The target is the flagellar assembly factor FliW from unclassified Candidatus Margulisiibacteriota.

Target sequence: MDIITTRFGTLTINEQDIIHIEKGLMGFEKESNYILRPSGKNQLFGWLQSTENPALAFVVTNPFDFYVNYEFDLENEDLEELHISSVEDVYVLTILTIPANPQNISANLIAPIIINNKNKKGKQIILKSNKYQTKHFILKDFQNLAENTKKSLINQTAQ

Starting minibinder sequence: MKLPKGLTLEDLEQKIIDAFDDTIEQIEEEGNEKDLKIYKEKKEEGDVSLMLFLTIAYLVYGEFDEEWDELFK

The predicted pose of the binder on its target:
Amino acid sequence: MDIITTRFGTLTINEQDIIHIEKGLMGFEKESNYILRPSGKNQLFGWLQSTENPALAFVVTNPFDFYVNYEFDLENEDLEELHISSVEDVYVLTILTIPANPQNISANLIAPIIINNKNKKGKQIILKSNKYQTKHFILKDFQNLAENTKKSLINQTAQ
Amino acid sequence: MKLPKGLTLEDLEQKIIDAFDDTIEQIEEEGNEKDLKIYKEKKEEGDVSLMLFLTIAYLVYGEFDEEWDELFK
């Protein structure tokens, strides 16, 4: 099927790849159907493009790629709603906020999008942990991770 | 259900480098010789944090902005 997008023009998509987020995303509850368009061969970033609203798309990433300590439990209610039976079926995305100054790009770690990759059902959930916020500055956090890893390796060699 | 933990730093750095290479390929296909030269120079410098920034910025804006040089100097 073909969809119209303001950013990518007309896209030919496979209907089987449409992600259905029945309850929508926060602030966009009326749009339920999305396609994930990778940004390149390596899929580090992607666009979560509404199939219904040509102008609506979000930059997304897998938060586990950038945040080694990112973790949460899926509640039984969410597992049942999404029909998740195995961790291998779960795909996790977080929305990036891209301000006018791209140094301040941030990831919404408190509100991940959980996708069952087998049935393409998705849900944005709000984590109960106080460890996460709506804005985690992904560039600064990567720089800190790299610096802290270097310091840890130096300490290990010094015993 | 507890989800598995993410990548090591080395794995993430390699993903960033690979995504930056994809960006260079896209610029080359577009024929933007100015941006192609800049991005190839930045890859030779080897600053993975800068590569991450430029990958995201190109994804969103589709071109290099000379003001971004000031942010990393």
């Amino acid at each position: 099927m073909d969809i119209i997008t303001t950013r990518f023009g007309t896209l030919t998509i496979n209907e089987q790849d449409i992600i259905h987020i029945e309850k929508g995303l926060m602030g966009f509850e009326k749009e339920s159907n999305y396609i994930l368009r990778p940004s390149g061969k390596n899929q580090l970033f992607g666009w979560l493009q509404s199939t219904e609203n040509p102008a609506l798309a979000f930059v997304v990433t897998n938060p586990f790629d950038f945040y080694v300590n990112y973790e949460f439990d899926l509640e039984n209610e969410d597992l049942e709603e999404l029909h998740i039976s195995s961790v291998e079926d779960v795909y996790v995305l977080t929305i990036l906020t891209i301000p006018a100054n791209p140094q301040n790009i941030s990831a919404n770690l408190i509100a991940p999008i959980i996708i069952n990759n087998k049935n393409k059902k998705g849900k944005q959930i709000i984590l109960k942990s106080n460890k996460y916020q709506t804005k985690h500055f992904i560039l600064k956090d990567f720089q800190n991770l790299a610096e802290n890893t270097k310091k840890s390796l130096i300490n290990q060699t010094a015993q | 259900m507890k989800l598995p933990k993410g990548l090591t730093l080395e794995d993430l750095e390699q993903k960033i480098i690979d995504a930056f290479d994809d960006t260079i390929e896209q610029i080359e296909e577009e024929g933007n010789e100015k941006d192609l030269k800049i991005y190839k120079e930045k890859k030779e410098e080897g600053d993975v944090s800068l590569m991450l920034f430029l990958t995201i910025a190109y994804l969103v804006y589709g071109e290099f902005d000379e003001e971004w040089d000031e942010l990393f100097k």

All structures and binding outcomes here are computed predictions; none comes from an experiment.

What happens when the starting binder takes the swaps Lys5→Ala in a loop, Asp22→Arg in helix 1 and Ser49→Asp in helix 3?

Prediction: Binding is greatly reduced, and no reliable pose emerges. Asp22 had hydrogen-bonded to the backbone of target Lys41 and Asn42, and Ser49 to target Gln143. Arginine beside Lys41 could be repelled, but no single swap can be blamed. The starting design remains the parent, the best so far.

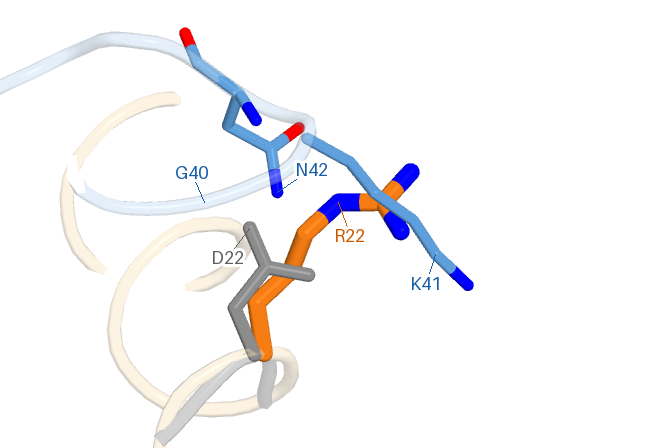
Asp22→Arg, overlaid on the parent's pose near target Gly40, Lys41 and Asn42, with the old side chain gray, the new one orange and target residues blue. Here and below, any dashes link polar atoms that lie close in one sampled model; the discussion ignores those that don't recur across predictions.

How does a candidate with Gly6→Ser, Leu12→Met, Glu25→Ala and Phe53→Tyr fare?

Prediction: Binding is essentially unchanged, so the parent stays. Ser6 gains a hydrogen bond to the backbone of target Val68, and Met12 in helix 1 extends to target Val68 and Leu145. Ala25, however, gives up a salt bridge to target Lys41. Gains and losses may cancel.

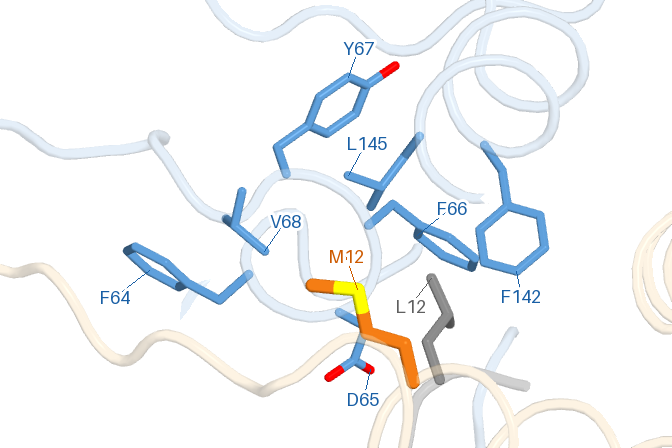
Leu12→Met beside target Phe66, Val68, Phe142 and Leu145.

What about Lys2→Arg alone, in the binder's N-terminal strand?

Prediction: The swap is neutral and is not kept. Lysine only grazed the target, whereas arginine forms a salt bridge with target Glu71. A new charge pair need not bring a net gain.

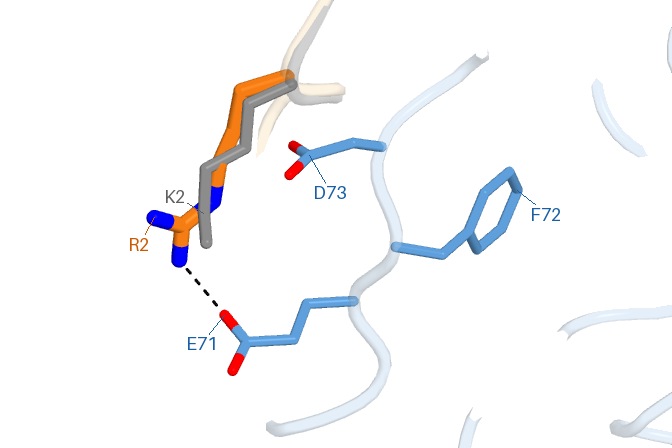
Lys2→Arg near target Glu71, Phe72 and Asp73.

What does Pro4→Lys do, just past that strand?

Prediction: Binding is greatly improved, and this candidate becomes the parent. Proline rested on target Val87; lysine lies against target Glu71 and forms a salt bridge with it. Binder Leu3 also gains backbone hydrogen bonding with target Phe72 and packs against Leu74. Removing proline's rigid ring plausibly lets the strands pair more fully.

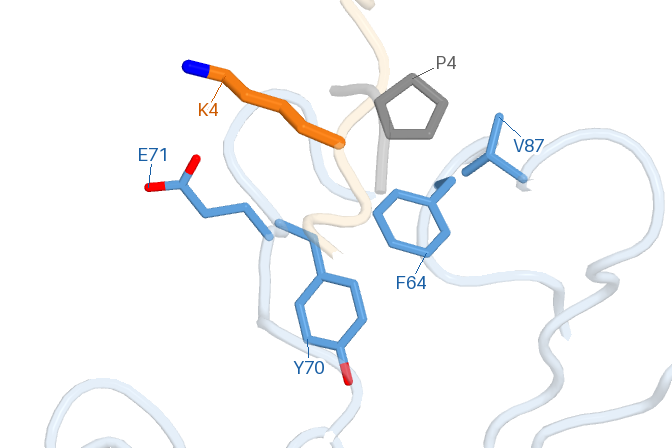
Pro4→Lys with target Phe64, Tyr70, Glu71 and Val87.

How does this parent respond to Lys2→Arg, Gln26→Lys and Ser49→Lys?

Prediction: The trio is expected to help, and all are carried forward. Arg2 adds target Asp73 to the Glu71 salt bridge that lysine already made. In helix 3, Ser49 touched only target Phe142, while the longer Lys49 also reaches Leu139 and hydrogen-bonds to Gln143. Lys26 hardly meets the target. This candidate cannot apportion the credit.

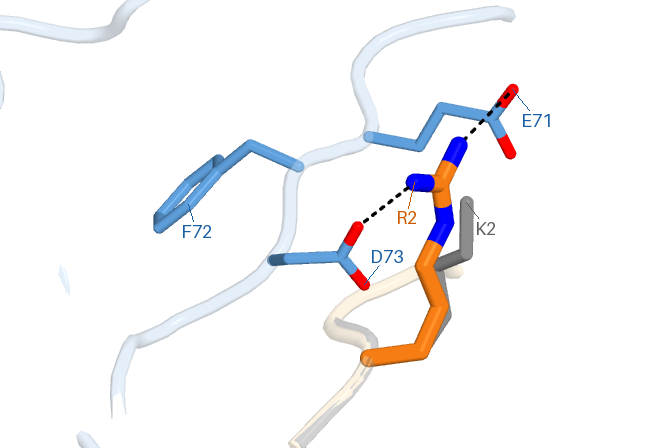
Lys2→Arg alongside target Glu71, Phe72 and Asp73.

What follows from Leu12→Phe, Asp22→Ser and Phe53→Asn?

Prediction: Together they are strongly deleterious and are dropped. Phe12 keeps leucine's partners, target Phe66 and Phe142. Ser22 loses the hydrogen bonds to the backbone of target Gly40 and Lys41, and small, polar Asn53 in helix 3 no longer covers target Pro102 and Leu139. These losses are the likelier causes.

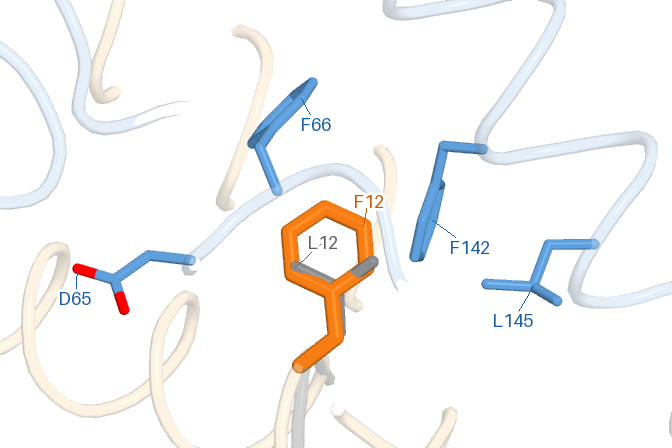
Leu12→Phe among target Asp65, Phe66, Phe142 and Leu145.

Where do Arg2→Lys, Lys49→Pro and Tyr61→Phe lead?

Prediction: Binding is reduced, and the parent is retained. Lys2 lacks arginine's salt bridges to target Glu71 and Asp73. Pro49 loses contact with target Leu139 and the hydrogen bond to Gln143, and might strain its helix. Position 61 only brushes target Ile98 either way.

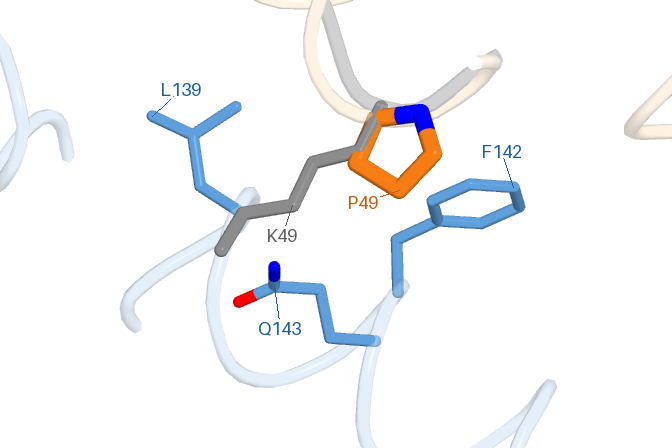
Lys49→Pro facing target Leu139, Phe142 and Gln143.

What is the effect of Thr8→Phe in the loop, with Leu52→Val and Ile56→Ala in helix 3?

Prediction: These swaps are expected to hurt and are set aside. Val52 no longer reaches target Phe142, and Ala56 keeps target Phe45 but loses Ile105 and Ile138. Shorter side chains probably leave this hydrophobic surface underfilled. Phe8 finds no lasting partner.

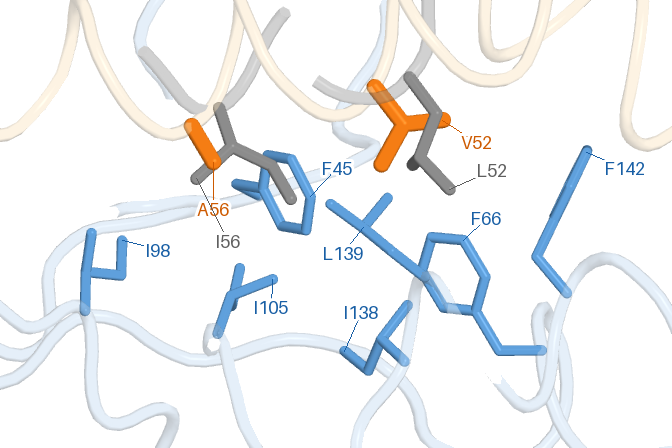
Leu52→Val and Ile56→Ala against target Phe45, Phe66, Ile105, Ile138 and Phe142.

What comes of Asp22→Glu by itself?

Prediction: Binding is about the same, and the parent stands. The longer acid trades hydrogen bonds with the backbone of target Gly40 and Lys41 for packing on Asn42. This target loop seems to accept either acid.

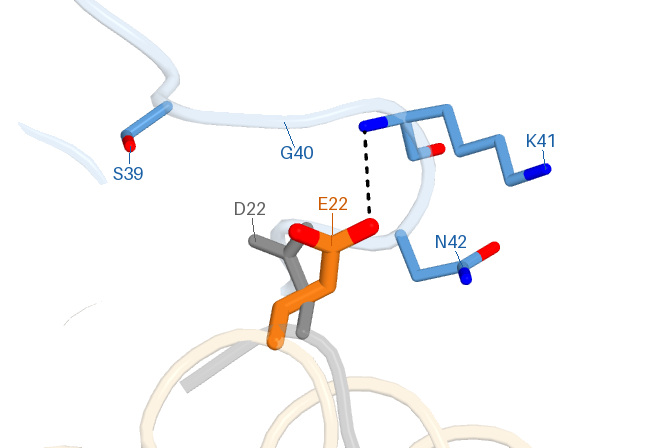
Asp22→Glu by target Gly40, Lys41 and Asn42.

How do Lys4→Ile and the helix 1 swaps Asp18→Tyr and Ala19→Tyr play out?

Prediction: Binding is sharply reduced, so none is kept. Ile4 still touches target Glu71 but cannot pair with its charge. Tyr18 loses aspartate's hold on target Asn42, although Tyr19 gains contacts from Asn42 to Leu44. The added bulk apparently fails to make up for the lost polar interactions.

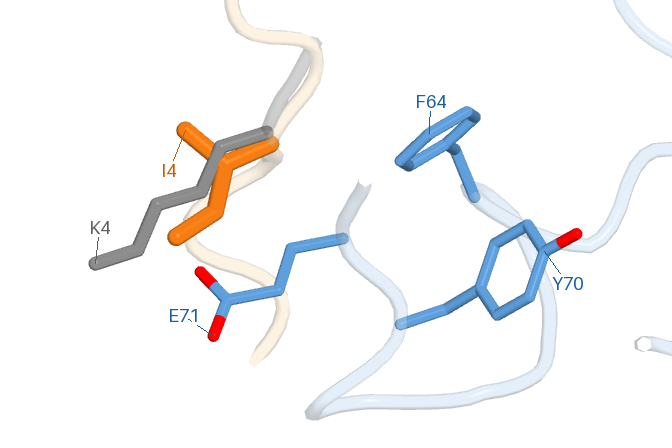
Lys4→Ile near target Phe64, Tyr70 and Glu71.

What if Leu7→Ile and Asp22→Glu join Asp69→Tyr and Leu71→Lys in helix 4?

Prediction: Binding is improved, giving a new parent with all four swaps. Ile7 keeps leucine's loop contacts with target Asp65, Phe66 and Val68, and Glu22 hydrogen-bonds to target Gln43. Lys71 shifts from target Gln103 to Pro102, while Tyr69 has no stable contact. Binder Trp68 now packs on target Ile98 and Pro102 and hydrogen-bonds to the Ala100 backbone. Better seating of helix 4 may explain the gain, though no swap is singled out.

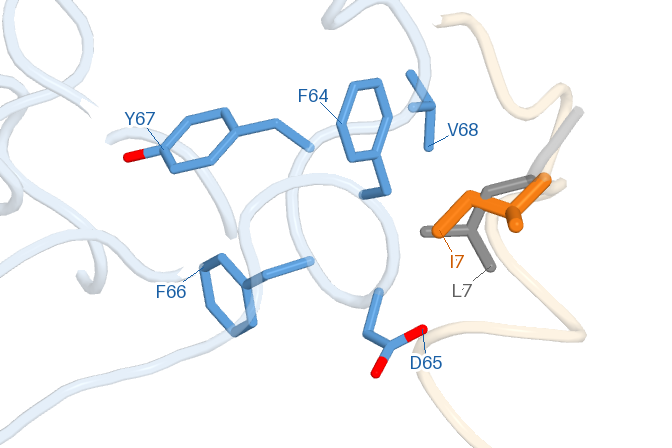
Leu7→Ile beside target Asp65, Phe66 and Val68.

Does Asp18→Asn make a difference?

Prediction: It is neutral and is not adopted. Asparagine sits against target Asn42 as aspartate did, suggesting that the charge matters little here.

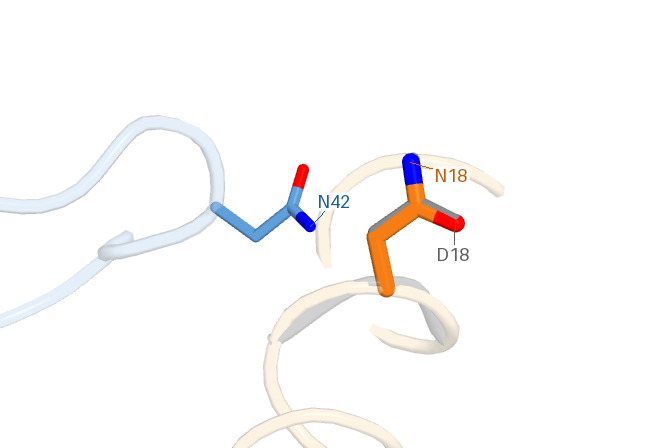
Asp18→Asn next to target Asn42.

What results from Arg2→Leu, Leu3→Glu, Lys4→Tyr and Ile7→Leu?

Prediction: The set is expected to hurt badly, and the parent stays. The binder's strand slips by one residue: Leu2 takes over Leu3's backbone pairing with target Phe72 and its packing on Leu74 and Val90, while Glu3 barely engages. The salt bridges to target Glu71 and Asp73 vanish, as does Met1's pairing with target Leu74. The hydrophobic site seems to recruit the nearest suitable side chain, at the expense of neighboring contacts.

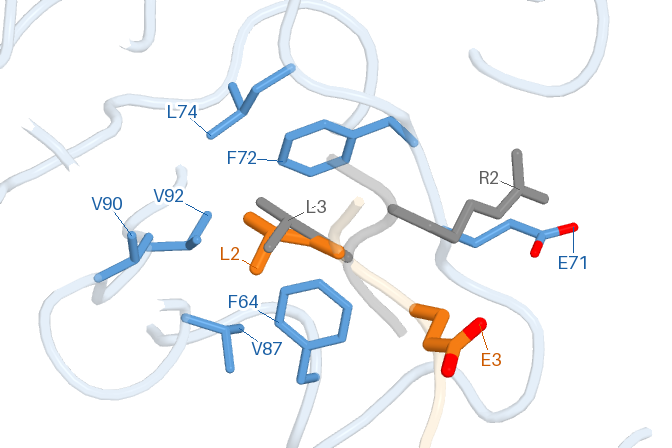
Arg2→Leu and Leu3→Glu with target Glu71, Phe72, Leu74 and Val90.

How does the binder take Ile7→Leu, Leu52→Lys, Ile56→Lys and Val60→Phe?

Prediction: Binding falls steeply, with no dependable pose, and the candidate is discarded. Leu52 and Ile56 both lay on target Phe45, within a hydrophobic surface where burying lysines would probably be costly. Phe60 might also crowd target Ile98, which valine touched.

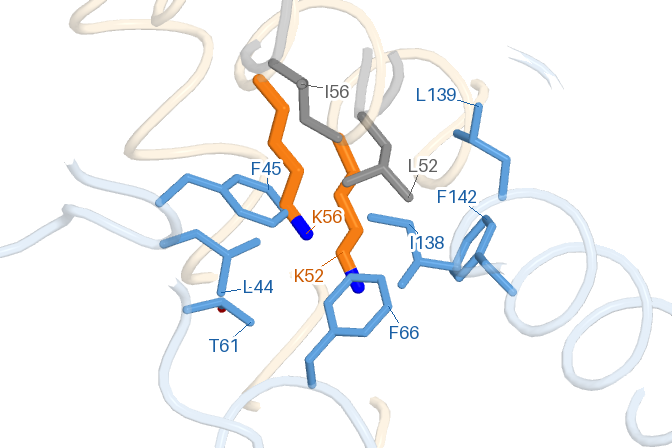
Leu52→Lys and Ile56→Lys, overlaid on the parent's pose near target Phe45, Phe66, Leu139 and Phe142.

What about Leu3→Ile, Leu9→Val, Lys15→Arg and Val60→Leu?

Prediction: The combination is deleterious and is not kept. Ile3 preserves leucine's contacts, Arg15 keeps the salt bridge to target Asp65, and Leu60 adds target Trp47. In helix 1, Val9 loses target Leu145 and Leu12 loses target Phe142. Looser packing there may contribute, but the contacts offer no clear explanation.

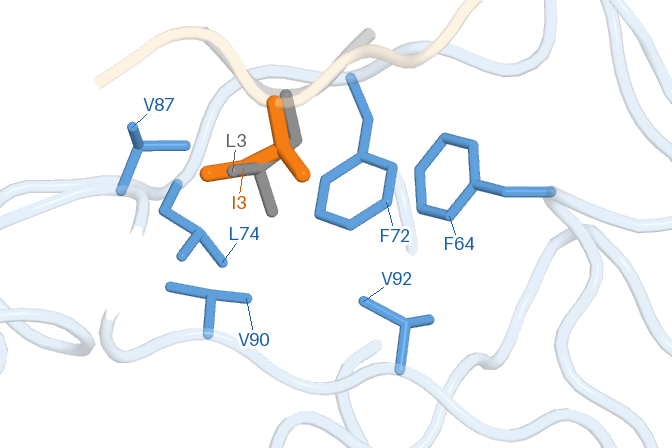
Leu3→Ile among target Phe64, Phe72, Leu74 and Val90.

What do Arg2→Val, Leu3→Gly and Leu12→Phe bring?

Prediction: Binding is greatly reduced, and the parent holds. With no side chain at position 3, the strand slips again and Val2 fills the site formed by target Phe64, Phe72, Leu74 and Val90. Arg2's salt bridges and Met1's backbone pairing are lost. Phe12 spreads onto target Leu145, Ala146 and Thr149, apparently without compensating.

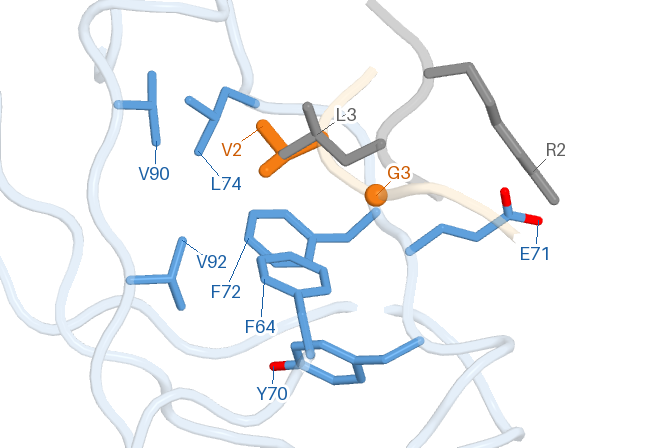
Arg2→Val and Leu3→Gly, with the old binder overlaid on the new pose, near target Phe64, Phe72, Leu74 and Val90.

What happens with Lys49→Ser alone?

Prediction: Binding is reduced, so lysine stays. Serine hydrogen-bonds to target Gln143 and touches Phe142, but lacks lysine's packing on Leu139 and Gln143. This lone swap suggests that lysine's long side chain is worth more here than serine's hydrogen bond.

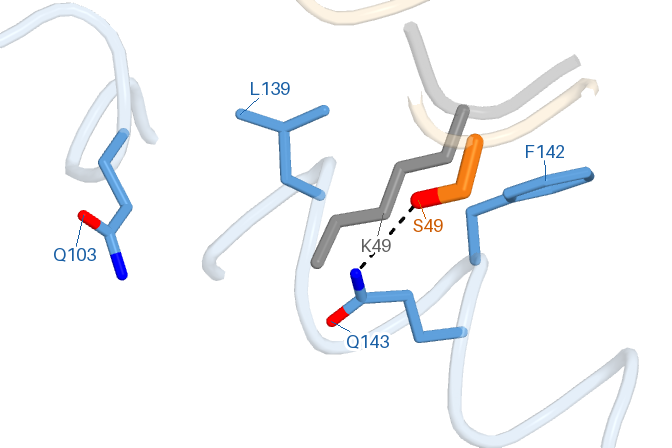
Lys49→Ser opposite target Leu139, Phe142 and Gln143.

The best design overall carries Lys2→Arg, Pro4→Lys, Leu7→Ile, Asp22→Glu, Gln26→Lys, Ser49→Lys, Asp69→Tyr and Leu71→Lys. Its predicted binding is much improved over the start, with a confidently modelled interface.

Final sequence: MRLKKGITLEDLEQKIIDAFDETIEKIEEEGNEKDLKIYKEKKEEGDVKLMLFLTIAYLVYGEFDEEWYEKFK

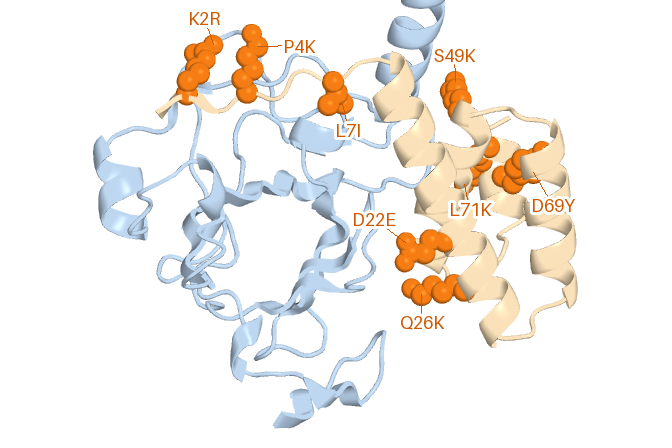
The final complex, with the target pale blue, the binder pale orange and side chains that differ from the start as orange spheres.

The predictions favor a binder strand paired with target Phe72 and Leu74 through Leu3 and Met1. Position 3 needs a hydrophobic side chain, flanked by Arg2 and Lys4 facing target Glu71 and Asp73. Lysine in place of proline at position 4 is the clearest single gain.

They also favor substantial hydrophobic residues at binder positions 9, 12, 52, 53 and 56, covering target Phe45, Phe66, Pro102, Leu139, Phe142 and Leu145, with Trp68 against target Ile98 and Pro102. At the edges, lysine suits position 49, either acid suits 22, and aspartate or asparagine suits 18.

They disfavor proline at 4 and serine at 49. On the weaker evidence of combined swaps, they also disfavor glycine or glutamate at 3, uncharged replacements at 2 and 4, and smaller or charged side chains at 52 and 56.